Scientist: The target is a type II toxin-antitoxin system HicB family antitoxin from bacteria, possibly one domain of it, with this sequence: MTTKSRPKSLRLTAEVWKEGSMYTAYCRELDLASCGRTIEEAWNNLREVFQIFLKETSQKGTLKELLAEAGLMDQGDRIGRPEHFIGHLELPLPS
The starting binder is a 90-residue minibinder: SKEEIEELREALIRLQPKYKISKRFNLSDEDVEEILEEIKEALSEEEFKEFMDKFEELVNKYGVKSPFLKILVGIKLLLEIIREKEEEEQ

Predicted starting complex, target first:
Amino acid sequence: MTTKSRPKSLRLTAEVWKEGSMYTAYCRELDLASCGRTIEEAWNNLREVFQIFLKETSQKGTLKELLAEAGLMDQGDRIGRPEHFIGHLELPLPS
Amino acid sequence: SKEEIEELREALIRLQPKYKISKRFNLSDEDVEEILEEIKEALSEEEFKEFMDKFEELVNKYGVKSPFLKILVGIKLLLEIIREKEEEEQ
Repeated sequence: MTTKSRPKSLRLTAEVWKEGSMYTAYCRELDLASCGRTIEEAWNNLREVFQIFLKETSQKGTLKELLAEAGLMDQGDRIGRPEHFIGHLELPLPS
Repeated sequence: SKEEIEELREALIRLQPKYKISKRFNLSDEDVEEILEEIKEALSEEEFKEFMDKFEELVNKYGVKSPFLKILVGIKLLLEIIREKEEEEQ
């Protein structure tokens, strides 16, 4: 990787859930959401919102600050959250 | 035009605080109206009429109840308008 002055991509996570018959897609790292009539639509809409957001913040000179505030770091070929683990906790309900 | 597309993109970015998940439980019907008014200002009268017809259709058809999800529907439709205008510029 001798030619890059910056990473080639941004790695984010997305969660999707349903309310009524509409799906919400959410990115925790940037605290942004989108929706769609299907899971695929919600996911693709979220990606497109990010593309717009990244382009606009880059043009206004605020992108680097935004990424740093989100804890996103250079990890070689991409920018992302280091040592990021996702899981579920199961806890008994109280009596 | 390219200028119209940029104005719509800027509106999408300005509205970002309203579609943050961390704020969803503090949003109200007034926040929905604020989003709709912002979108109205970014569109022509005819475009906004069409936008509102689609908005109401989606909200009713897909059982959209919460203010947050209504805001997301508005953002989705704005995104679709941006996409359509980008295709027209090609």
What does the binding site look like?

Colleague: Every structure and every verdict on binding here is a computer prediction, not a measurement. In the model, the target offers strands and loops running from Trp17 to Arg37, and beside them a helix from Glu41 to Gln59. The binder's helix 1 lies along the far part of that helix, near Ile52, Phe53 and Glu56. The loop after helix 1 meets Trp17, Tyr26 and Asp31. Helix 4 covers Met22, Thr24 and Ala33 to Gly36, then runs on to Asn45 and Glu48. The site mixes greasy patches with many acidic residues.

Scientist: Trial 1 changes Ser22 to Lys and Lys76 to Leu. In the binder's loop, Ser22 hydrogen-bonds to the target's Asp31 through both backbone and side chain. Lys76, in helix 4, lies on Cys35 and Gly36, near Arg37, with a salt bridge to Glu41. What happens?

Colleague: The predicted effect is neutral, so the template stays as it is. Lys22 only just reaches Asp31, and Leu76 keeps Cys35 but has no charge to offer Glu41. Elsewhere, the binder's Glu80 gains a salt bridge to the target's Arg37, which may offset some of the loss. The two changes can't be separated.

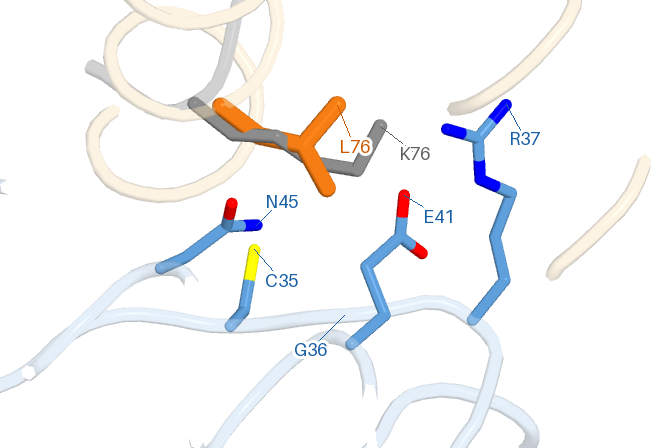
Lys76 to Leu beside the target's Cys35, Gly36, Arg37, Glu41 and Asn45, with the old side chain gray, the new one orange and the target's residues blue. Each close-up shows one of several predicted models, with close polar atoms joined by dashes; the text counts only contacts that most of the models share.

Scientist: Trial 2 pairs Leu12 to Tyr with Tyr62 to Ile. Leu12, in helix 1, rests on the target's Ile52. Tyr62, at the end of helix 3, covers Ser21, Met22 and Arg37 and shares a backbone-to-backbone hydrogen bond with Ser21. Does the pair help?

Colleague: No, the predicted effect is negative, and neither change is kept. The model gives no dependable placement for the variant, so there are no new contacts to read. Isoleucine lacks tyrosine's broad aromatic ring, which may matter at Met22 and Arg37, but either change could be responsible.

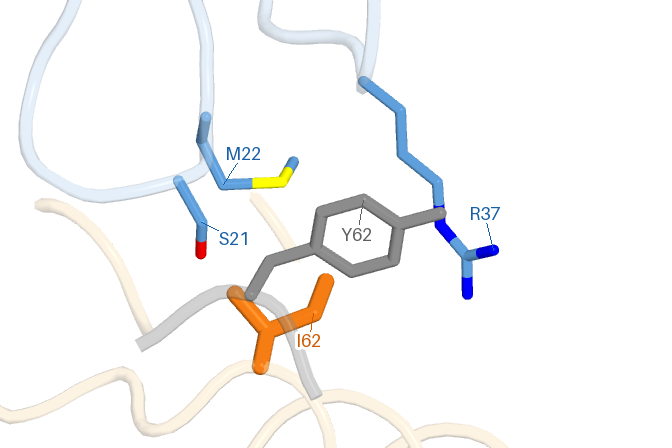
Tyr62 to Ile, with the target's Ser21, Met22 and Arg37.

Scientist: In trial 3, Val73 becomes Lys. This helix 4 residue sits at the edge of contact with the target's Met22 and Cys35. Is there room for a charge?

Colleague: Apparently not: the predicted effect is strongly negative, and valine stays. The binding pose is no longer reliable. A likely reason is that lysine brings a long, charged chain to a spot where a small greasy one sits near greasy neighbors.

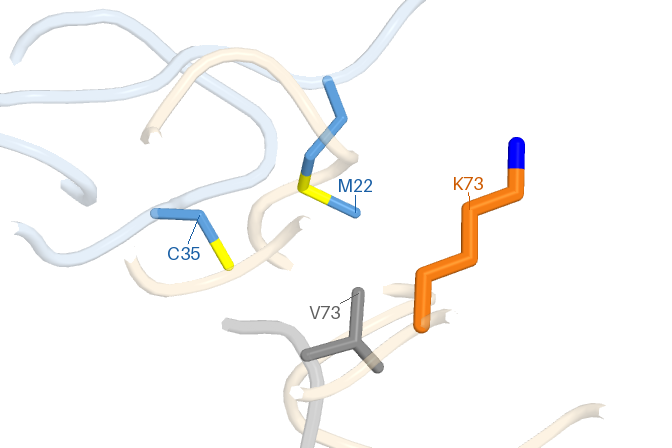
Val73 to Lys, laid onto the earlier design's pose, near the target's Met22 and Cys35.

Scientist: Trial 4 is Leu72 to Met. Leu72 is central in helix 4, touching the target's Thr24, Ala33, Ser34 and Cys35. How does methionine do?

Colleague: The predicted effect is neutral, and the template keeps leucine. Met72 holds on to Ala33 and Cys35 but leaves Thr24 and Ser34. The binder's Arg24 and Phe68 now reach the target's Trp17, while Ser22 loses its side-chain hydrogen bond to Asp31. Methionine is also greasy and similar in size, which probably explains the tolerance.

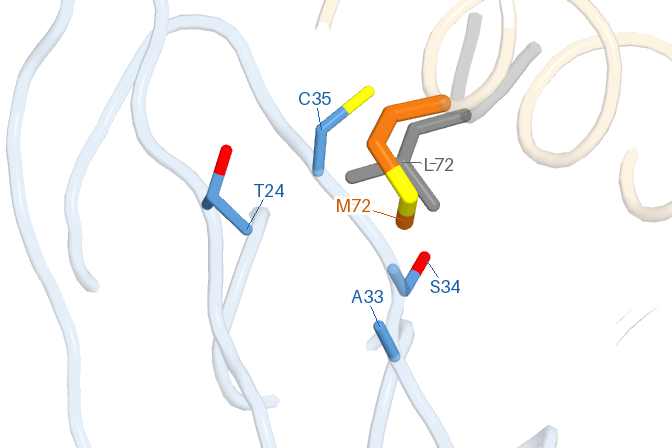
Leu72 to Met, with the target's Thr24, Ala33, Ser34 and Cys35.

Scientist: Trial 5 changes Glu10 to Gln and Arg83 to Gln. Glu10, in helix 1, sits near the target's Glu56, like charge against like. Arg83, in helix 4, hydrogen-bonds to Asn45 and forms a salt bridge with Glu48. Which matters more?

Colleague: The pair can't say, because the predicted effect is flat and the template is unchanged. Gln10 now hydrogen-bonds to Glu56, whereas Gln83 has only marginal contact with Glu48. Perhaps easing the repulsion at Glu56 pays for the lost salt bridge.

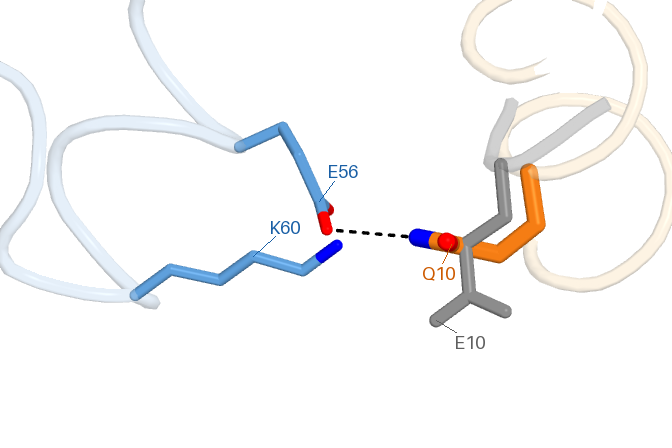
Glu10 to Gln, with the target's Glu56 and Lys60.

Scientist: Trial 6 takes the same Arg83, with its links to the target's Asn45 and Glu48, and makes it His. And alone?

Colleague: Again there is no real change in the prediction, and arginine remains. His83 hydrogen-bonds to Glu48 and rests against it, but gives up Asn45. A polar ring that still partners Glu48 may be enough to hold the balance.

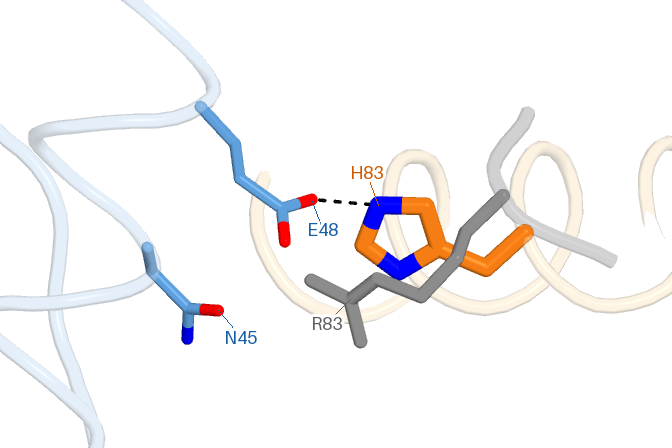
Arg83 to His, with the target's Asn45 and Glu48.

Scientist: Trial 7 alters two greasy residues of helix 4, Leu79 to Ile and Ile82 to Val. Leu79 lies on the target's Asn45 and Glu48, and Ile82 on Ile52. These look like mild swaps. Are they?

Colleague: Not in the prediction, where the effect is negative; both original residues stay. No trustworthy pose comes out, so the new contacts are unknown. Isoleucine is a different shape from leucine, and valine is smaller than isoleucine, so a poorer fit is plausible. Which change does the harm is open.

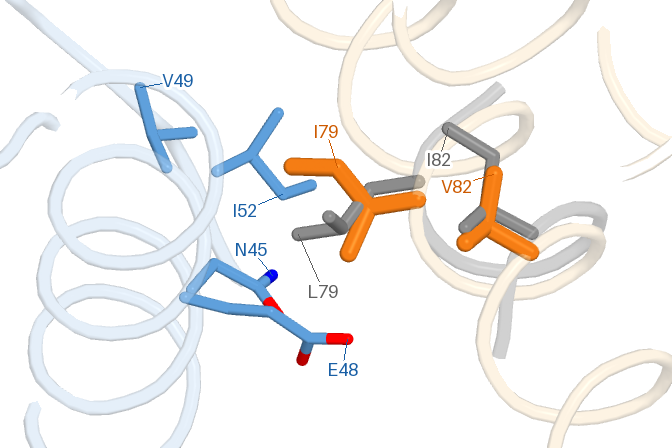
Leu79 to Ile and Ile82 to Val, with the target's Asn45, Glu48, Val49 and Ile52.

Scientist: Trial 8 combines Arg9 to Lys with Lys65 to Glu. Arg9, in helix 1, touches the target's Ile52 and Glu56 and sits near Lys55, another positive charge. Lys65 is in the loop before helix 4 and has no steady target contact. What is the outcome?

Colleague: The predicted effect is positive, and both changes enter the template. Lys9 still lies on Ile52 and near Lys55, but loses its contact with Glu56. Glu65 touches nothing on the target. The contacts don't explain the gain, and it can't be assigned to either change.

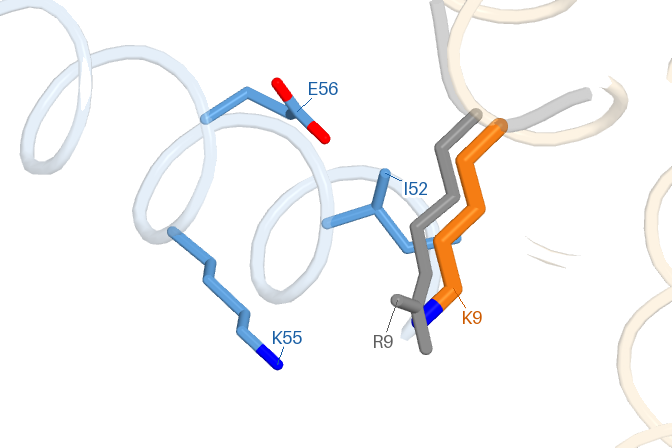
Arg9 to Lys, with the target's Ile52, Lys55 and Glu56.

Scientist: Trial 9 shortens two side chains, Ile13 to Val and Ile21 to Ala. Ile13, in helix 1, touches the target's Ile52, Phe53 and Glu56. Ile21, in the loop, covers Trp17 and Tyr26, with backbone hydrogen bonds to Asp31. Does trimming cost anything?

Colleague: On the contrary, the predicted effect is positive, so the template now carries Val13 and Ala21. Val13 keeps all three of its contacts. Ala21 leaves Trp17 but keeps Tyr26 and a backbone hydrogen bond to Asp31. The binder's Tyr19 also loses Leu32 and Ala33. Fewer contacts and a better prediction don't match up, so the reason remains unclear.

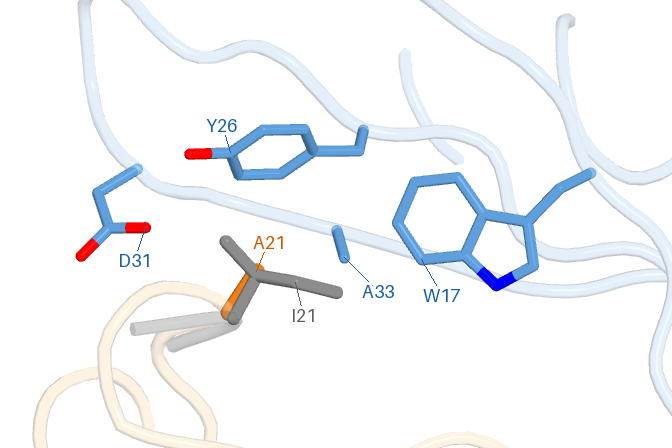
Ile21 to Ala, with the target's Trp17, Tyr26, Asp31 and Ala33.

Scientist: Trial 10 returns to Leu72, still on the target's Thr24, Ala33, Ser34 and Cys35, and cuts it to Ala. Is this position as forgiving as the methionine result suggests?

Colleague: Less so. The predicted effect is negative, and leucine stays. Ala72 touches only Cys35, and although the binder's Phe68 picks up Trp17 and Thr24, that doesn't make up for it. Alanine is probably too small to fill the space.

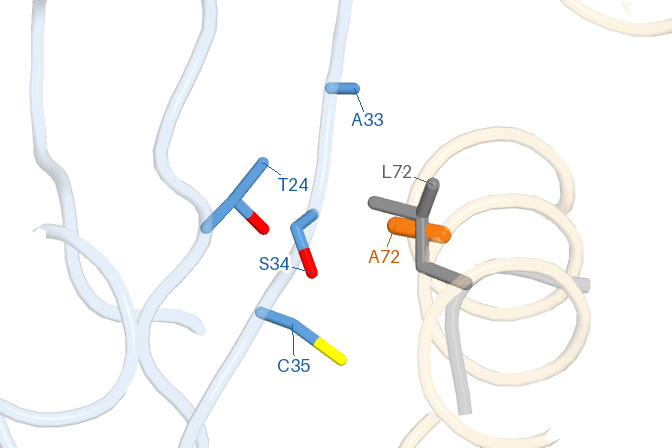
Leu72 to Ala, with the target's Thr24, Ala33, Ser34 and Cys35.

Scientist: Trial 11 puts isoleucine back at position 21 and leaves Val13 in place. Ala21 touches the target's Tyr26 and has its backbone hydrogen bond to Asp31. What does this single change show?

Colleague: The predicted effect is negative, so Ala21 stays. Ile21 regains Trp17 and a second backbone hydrogen bond to Asp31, and the binder's Tyr19 recovers Leu32 and Ala33. This supports alanine's own share in the earlier gain, at least alongside Val13. The contact list alone would suggest the opposite, so it doesn't supply the reason.

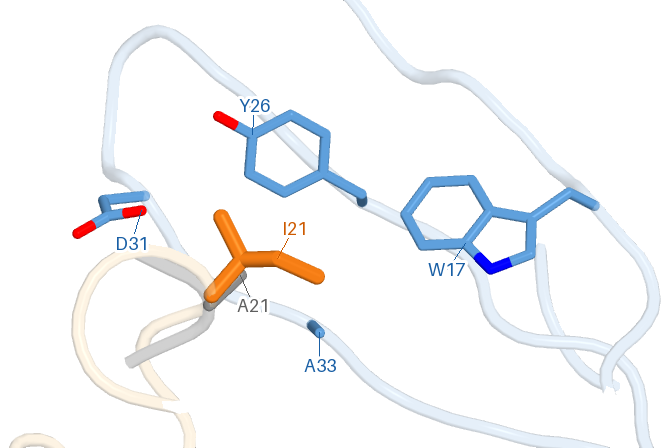
Ala21 to Ile, with the target's Trp17, Tyr26, Asp31 and Ala33.

Scientist: Trial 12 joins Ser66 to Asn with Leu72 to Met. Ser66, beside helix 4, only grazes the target's Glu19; Leu72 has its usual four contacts. Does methionine pass again?

Colleague: Not in this company: the predicted effect is strongly negative, and neither change is kept. Asn66 still grazes Glu19, and Met72 again keeps just Ala33 and Cys35. The binder's Tyr62 loses its backbone hydrogen bond with Ser21. Methionine alone was neutral on the starting design, which casts some suspicion on Asn66, but the template has changed since. The contacts don't account for so large a drop.

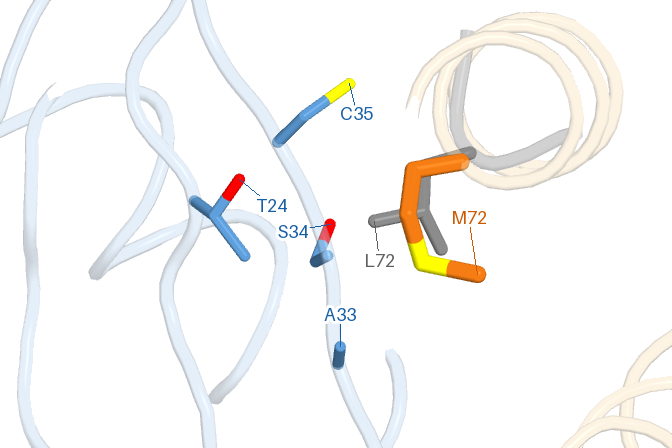
Leu72 to Met, with the target's Thr24, Ala33, Ser34 and Cys35.

Scientist: Trial 13 makes Gln16 Glu and Glu65 Leu. Gln16, near the end of helix 1, lies on the target's Leu32 and Phe53, while Glu65 has no steady contact. What follows?

Colleague: A strongly negative predicted effect, and the template holds. The pose can't be relied on. Glutamate puts a full charge where neutral glutamine met greasy residues, a plausible cause, though Leu65 may contribute.

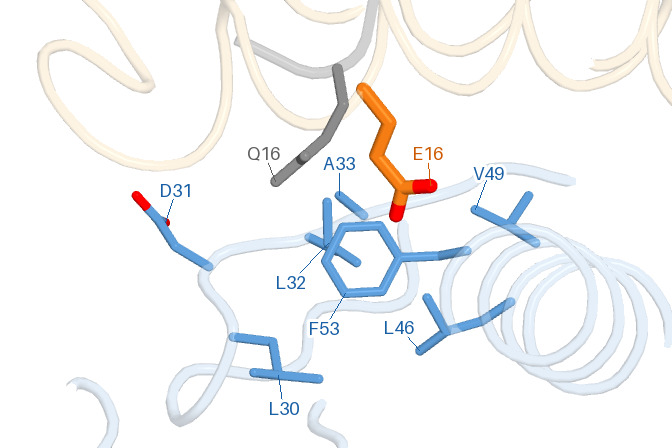
Gln16 to Glu, laid onto the earlier design's pose, with the target's Leu30, Asp31, Leu32, Ala33, Leu46, Val49 and Phe53.

Scientist: Trial 14 is Lys20 to Ile, in the loop, where lysine lies against the target's Asp31. Would a greasy side chain do?

Colleague: The predicted effect is negative, and lysine stays. Ile20 still touches Asp31, but the neighboring Ala21 loses both Tyr26 and its backbone hydrogen bond to Asp31. Lysine's positive charge suits an aspartate; isoleucine has none, which likely matters.

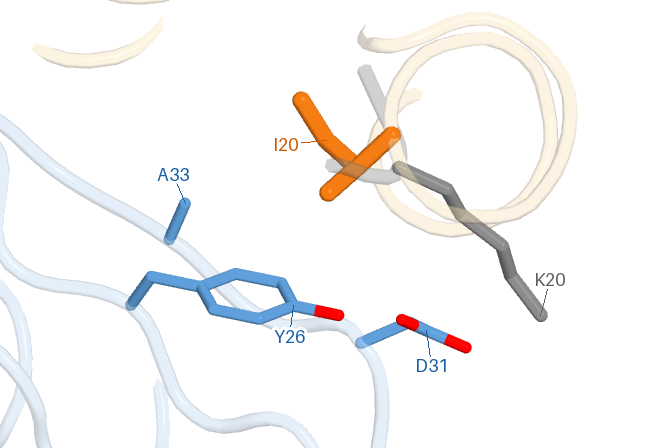
Lys20 to Ile, with the target's Tyr26, Asp31 and Ala33.

Scientist: Trial 15 changes Pro17 to Ala, close to the end of helix 1. Proline has no steady target contact. Can this matter at all?

Colleague: It can: the predicted effect is positive, and Ala17 joins the template. Alanine makes no target contact either, though the binder's Arg24 now lies on the target's Trp17. Alanine suits a helix far better than proline does, so the benefit may come from the binder's own fold.

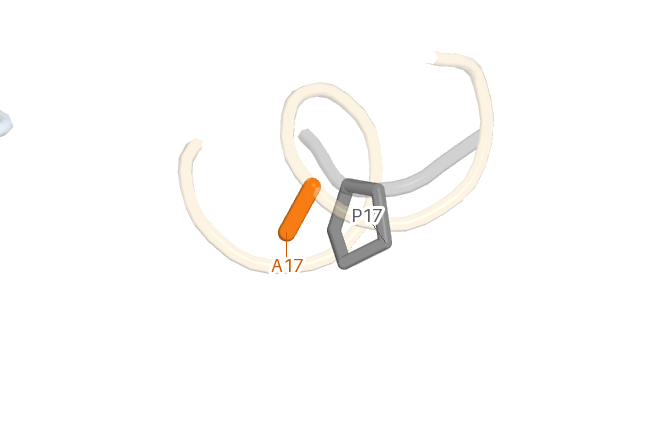
Pro17 to Ala in helix 1, with no target residue close enough to be drawn.

Scientist: Trial 16 combines Asn60 to Arg with Tyr62 to Glu. Asn60 has no steady contact; Tyr62 covers the target's Ser21, Met22 and Arg37, with its backbone bonded to Ser21. Is the ring essential?

Colleague: Perhaps not, as the predicted effect is neutral; the template keeps tyrosine and asparagine. Arg60 touches nothing steadily. Glu62 keeps the backbone hydrogen bond and its contacts with Met22 and Arg37. Its negative charge near Arg37 may compensate for the lost ring.

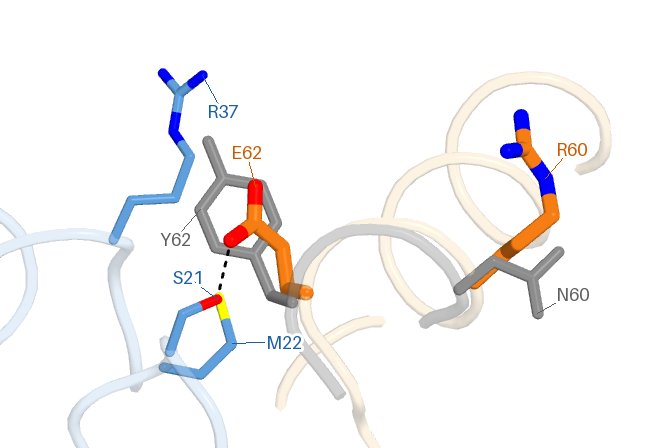
Tyr62 to Glu and Asn60 to Arg, with the target's Ser21, Met22 and Arg37.

Scientist: Trial 17 swaps Leu69 for Glu in helix 4. Leucine rests on the target's Glu19 and Met22. How does an acid fare there?

Colleague: Poorly; the predicted effect is negative, and leucine remains. Glu69 touches the same two residues, and its side chain even hydrogen-bonds to Met22's backbone. But the binder's Tyr62 and Ser66 lose their hydrogen bonds to Ser21 and Glu19. Placing a negative charge against Glu19 is the probable fault.

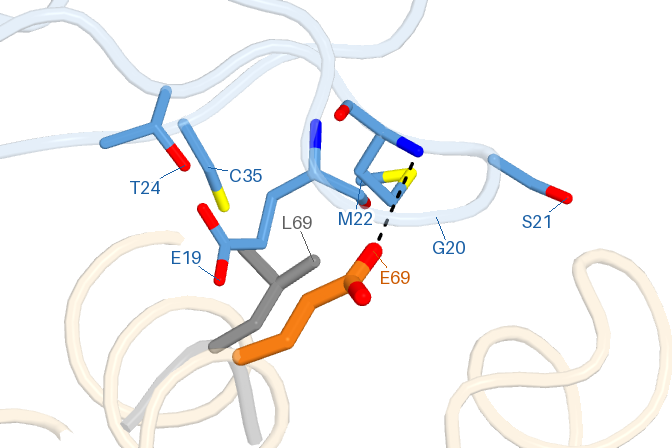
Leu69 to Glu, with the target's Glu19, Gly20, Ser21, Met22, Thr24 and Cys35.

Scientist: Trial 18 brings together Lys20 to Ile and Tyr62 to Glu. In this template Lys20 only skims the target's Asp31, and Tyr62 has its usual hold on Ser21, Met22 and Arg37. Do they work as a pair?

Colleague: The predicted effect is negative, and both are dropped. Glu62 forms a salt bridge with Arg37, and the binder's Arg24 forms one with Asp31. Yet Ile20 makes only slight contacts, and the backbone hydrogen bonds from Ala21 and Ser22 to Asp31 disappear. That fits the earlier loss with Ile20 alone, though the pair doesn't prove the cause.

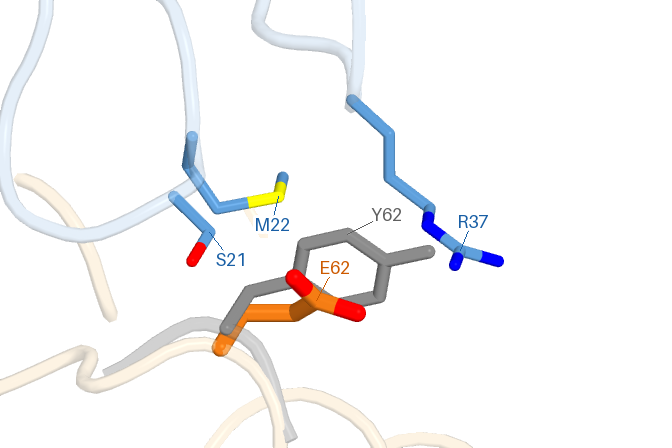
Tyr62 to Glu, with the target's Ser21, Met22 and Arg37.

Scientist: Trial 19 sets Tyr62 to Glu beside Leu72 to Ala. The old residues hold Ser21, Met22 and Arg37 on one side, and Thr24, Ala33, Ser34 and Cys35 on the other. What is the result?

Colleague: A strongly negative predicted effect, so the template stands. Glu62 gains hydrogen bonds to Ser21 and a salt bridge to Arg37, but Ala72 keeps only Ser34 and Cys35, and Ala21 and Ser22 again lose their backbone bonds to Asp31. Lost greasy bulk at position 72 is a likely part of it, as alanine there was negative alone.

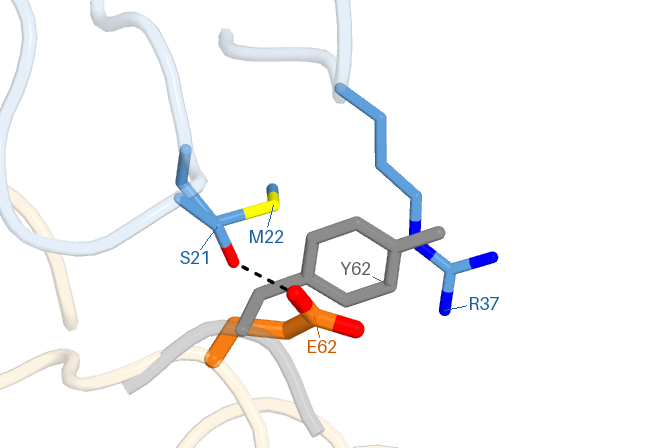
Tyr62 to Glu, with the target's Ser21, Met22 and Arg37.

Scientist: Which design is the overall best, then?

Colleague: The template after Pro17 to Ala. It carries Lys9, Val13, Ala17, Ala21 and Glu65, and its predicted gain over the starting design is large: SKEEIEELKEALVRLQAKYKASKRFNLSDEDVEEILEEIKEALSEEEFKEFMDKFEELVNKYGVESPFLKILVGIKLLLEIIREKEEEEQ

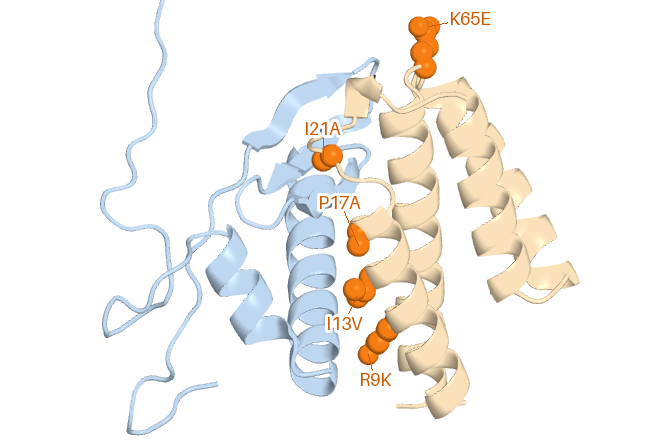
The whole final complex, target pale blue and binder pale orange, with the side chains that differ from the start as orange spheres.

Scientist: What does this target want from a binder?

Colleague: The predictions favor a greasy core on helix 4. Leu72 should fill the space by Thr24, Ala33, Ser34 and Cys35; alanine is too small, and methionine is neutral at best. Leu69 suits Met22 and Glu19 better than an acid does, and Val73 shouldn't become lysine. Leu79 and Ile82 are best left alone, though they were only changed together.

In the loop, the predictions favor Lys20 facing Asp31 and a small Ala21, whose backbone also bonds to Asp31. On helix 1, Ala17 is preferred to proline, and neutral Gln16 looks safer than glutamate, with the doubt that Leu65 came along. Lys9 and Val13 belong to favorable pairs, so their own shares are unknown.

The polar rim is more forgiving. Position 83 wants a polar partner for Glu48, and arginine or histidine serves. Tyr62 is a sound choice over Ser21, Met22 and Arg37; glutamate there is neutral in one pair and present in two losing ones. Above all, avoid charge in the greasy center, acids against Glu19, and lost bulk at Leu72. And don't just count contacts: Ala21 makes fewer than isoleucine, yet is predicted to be better.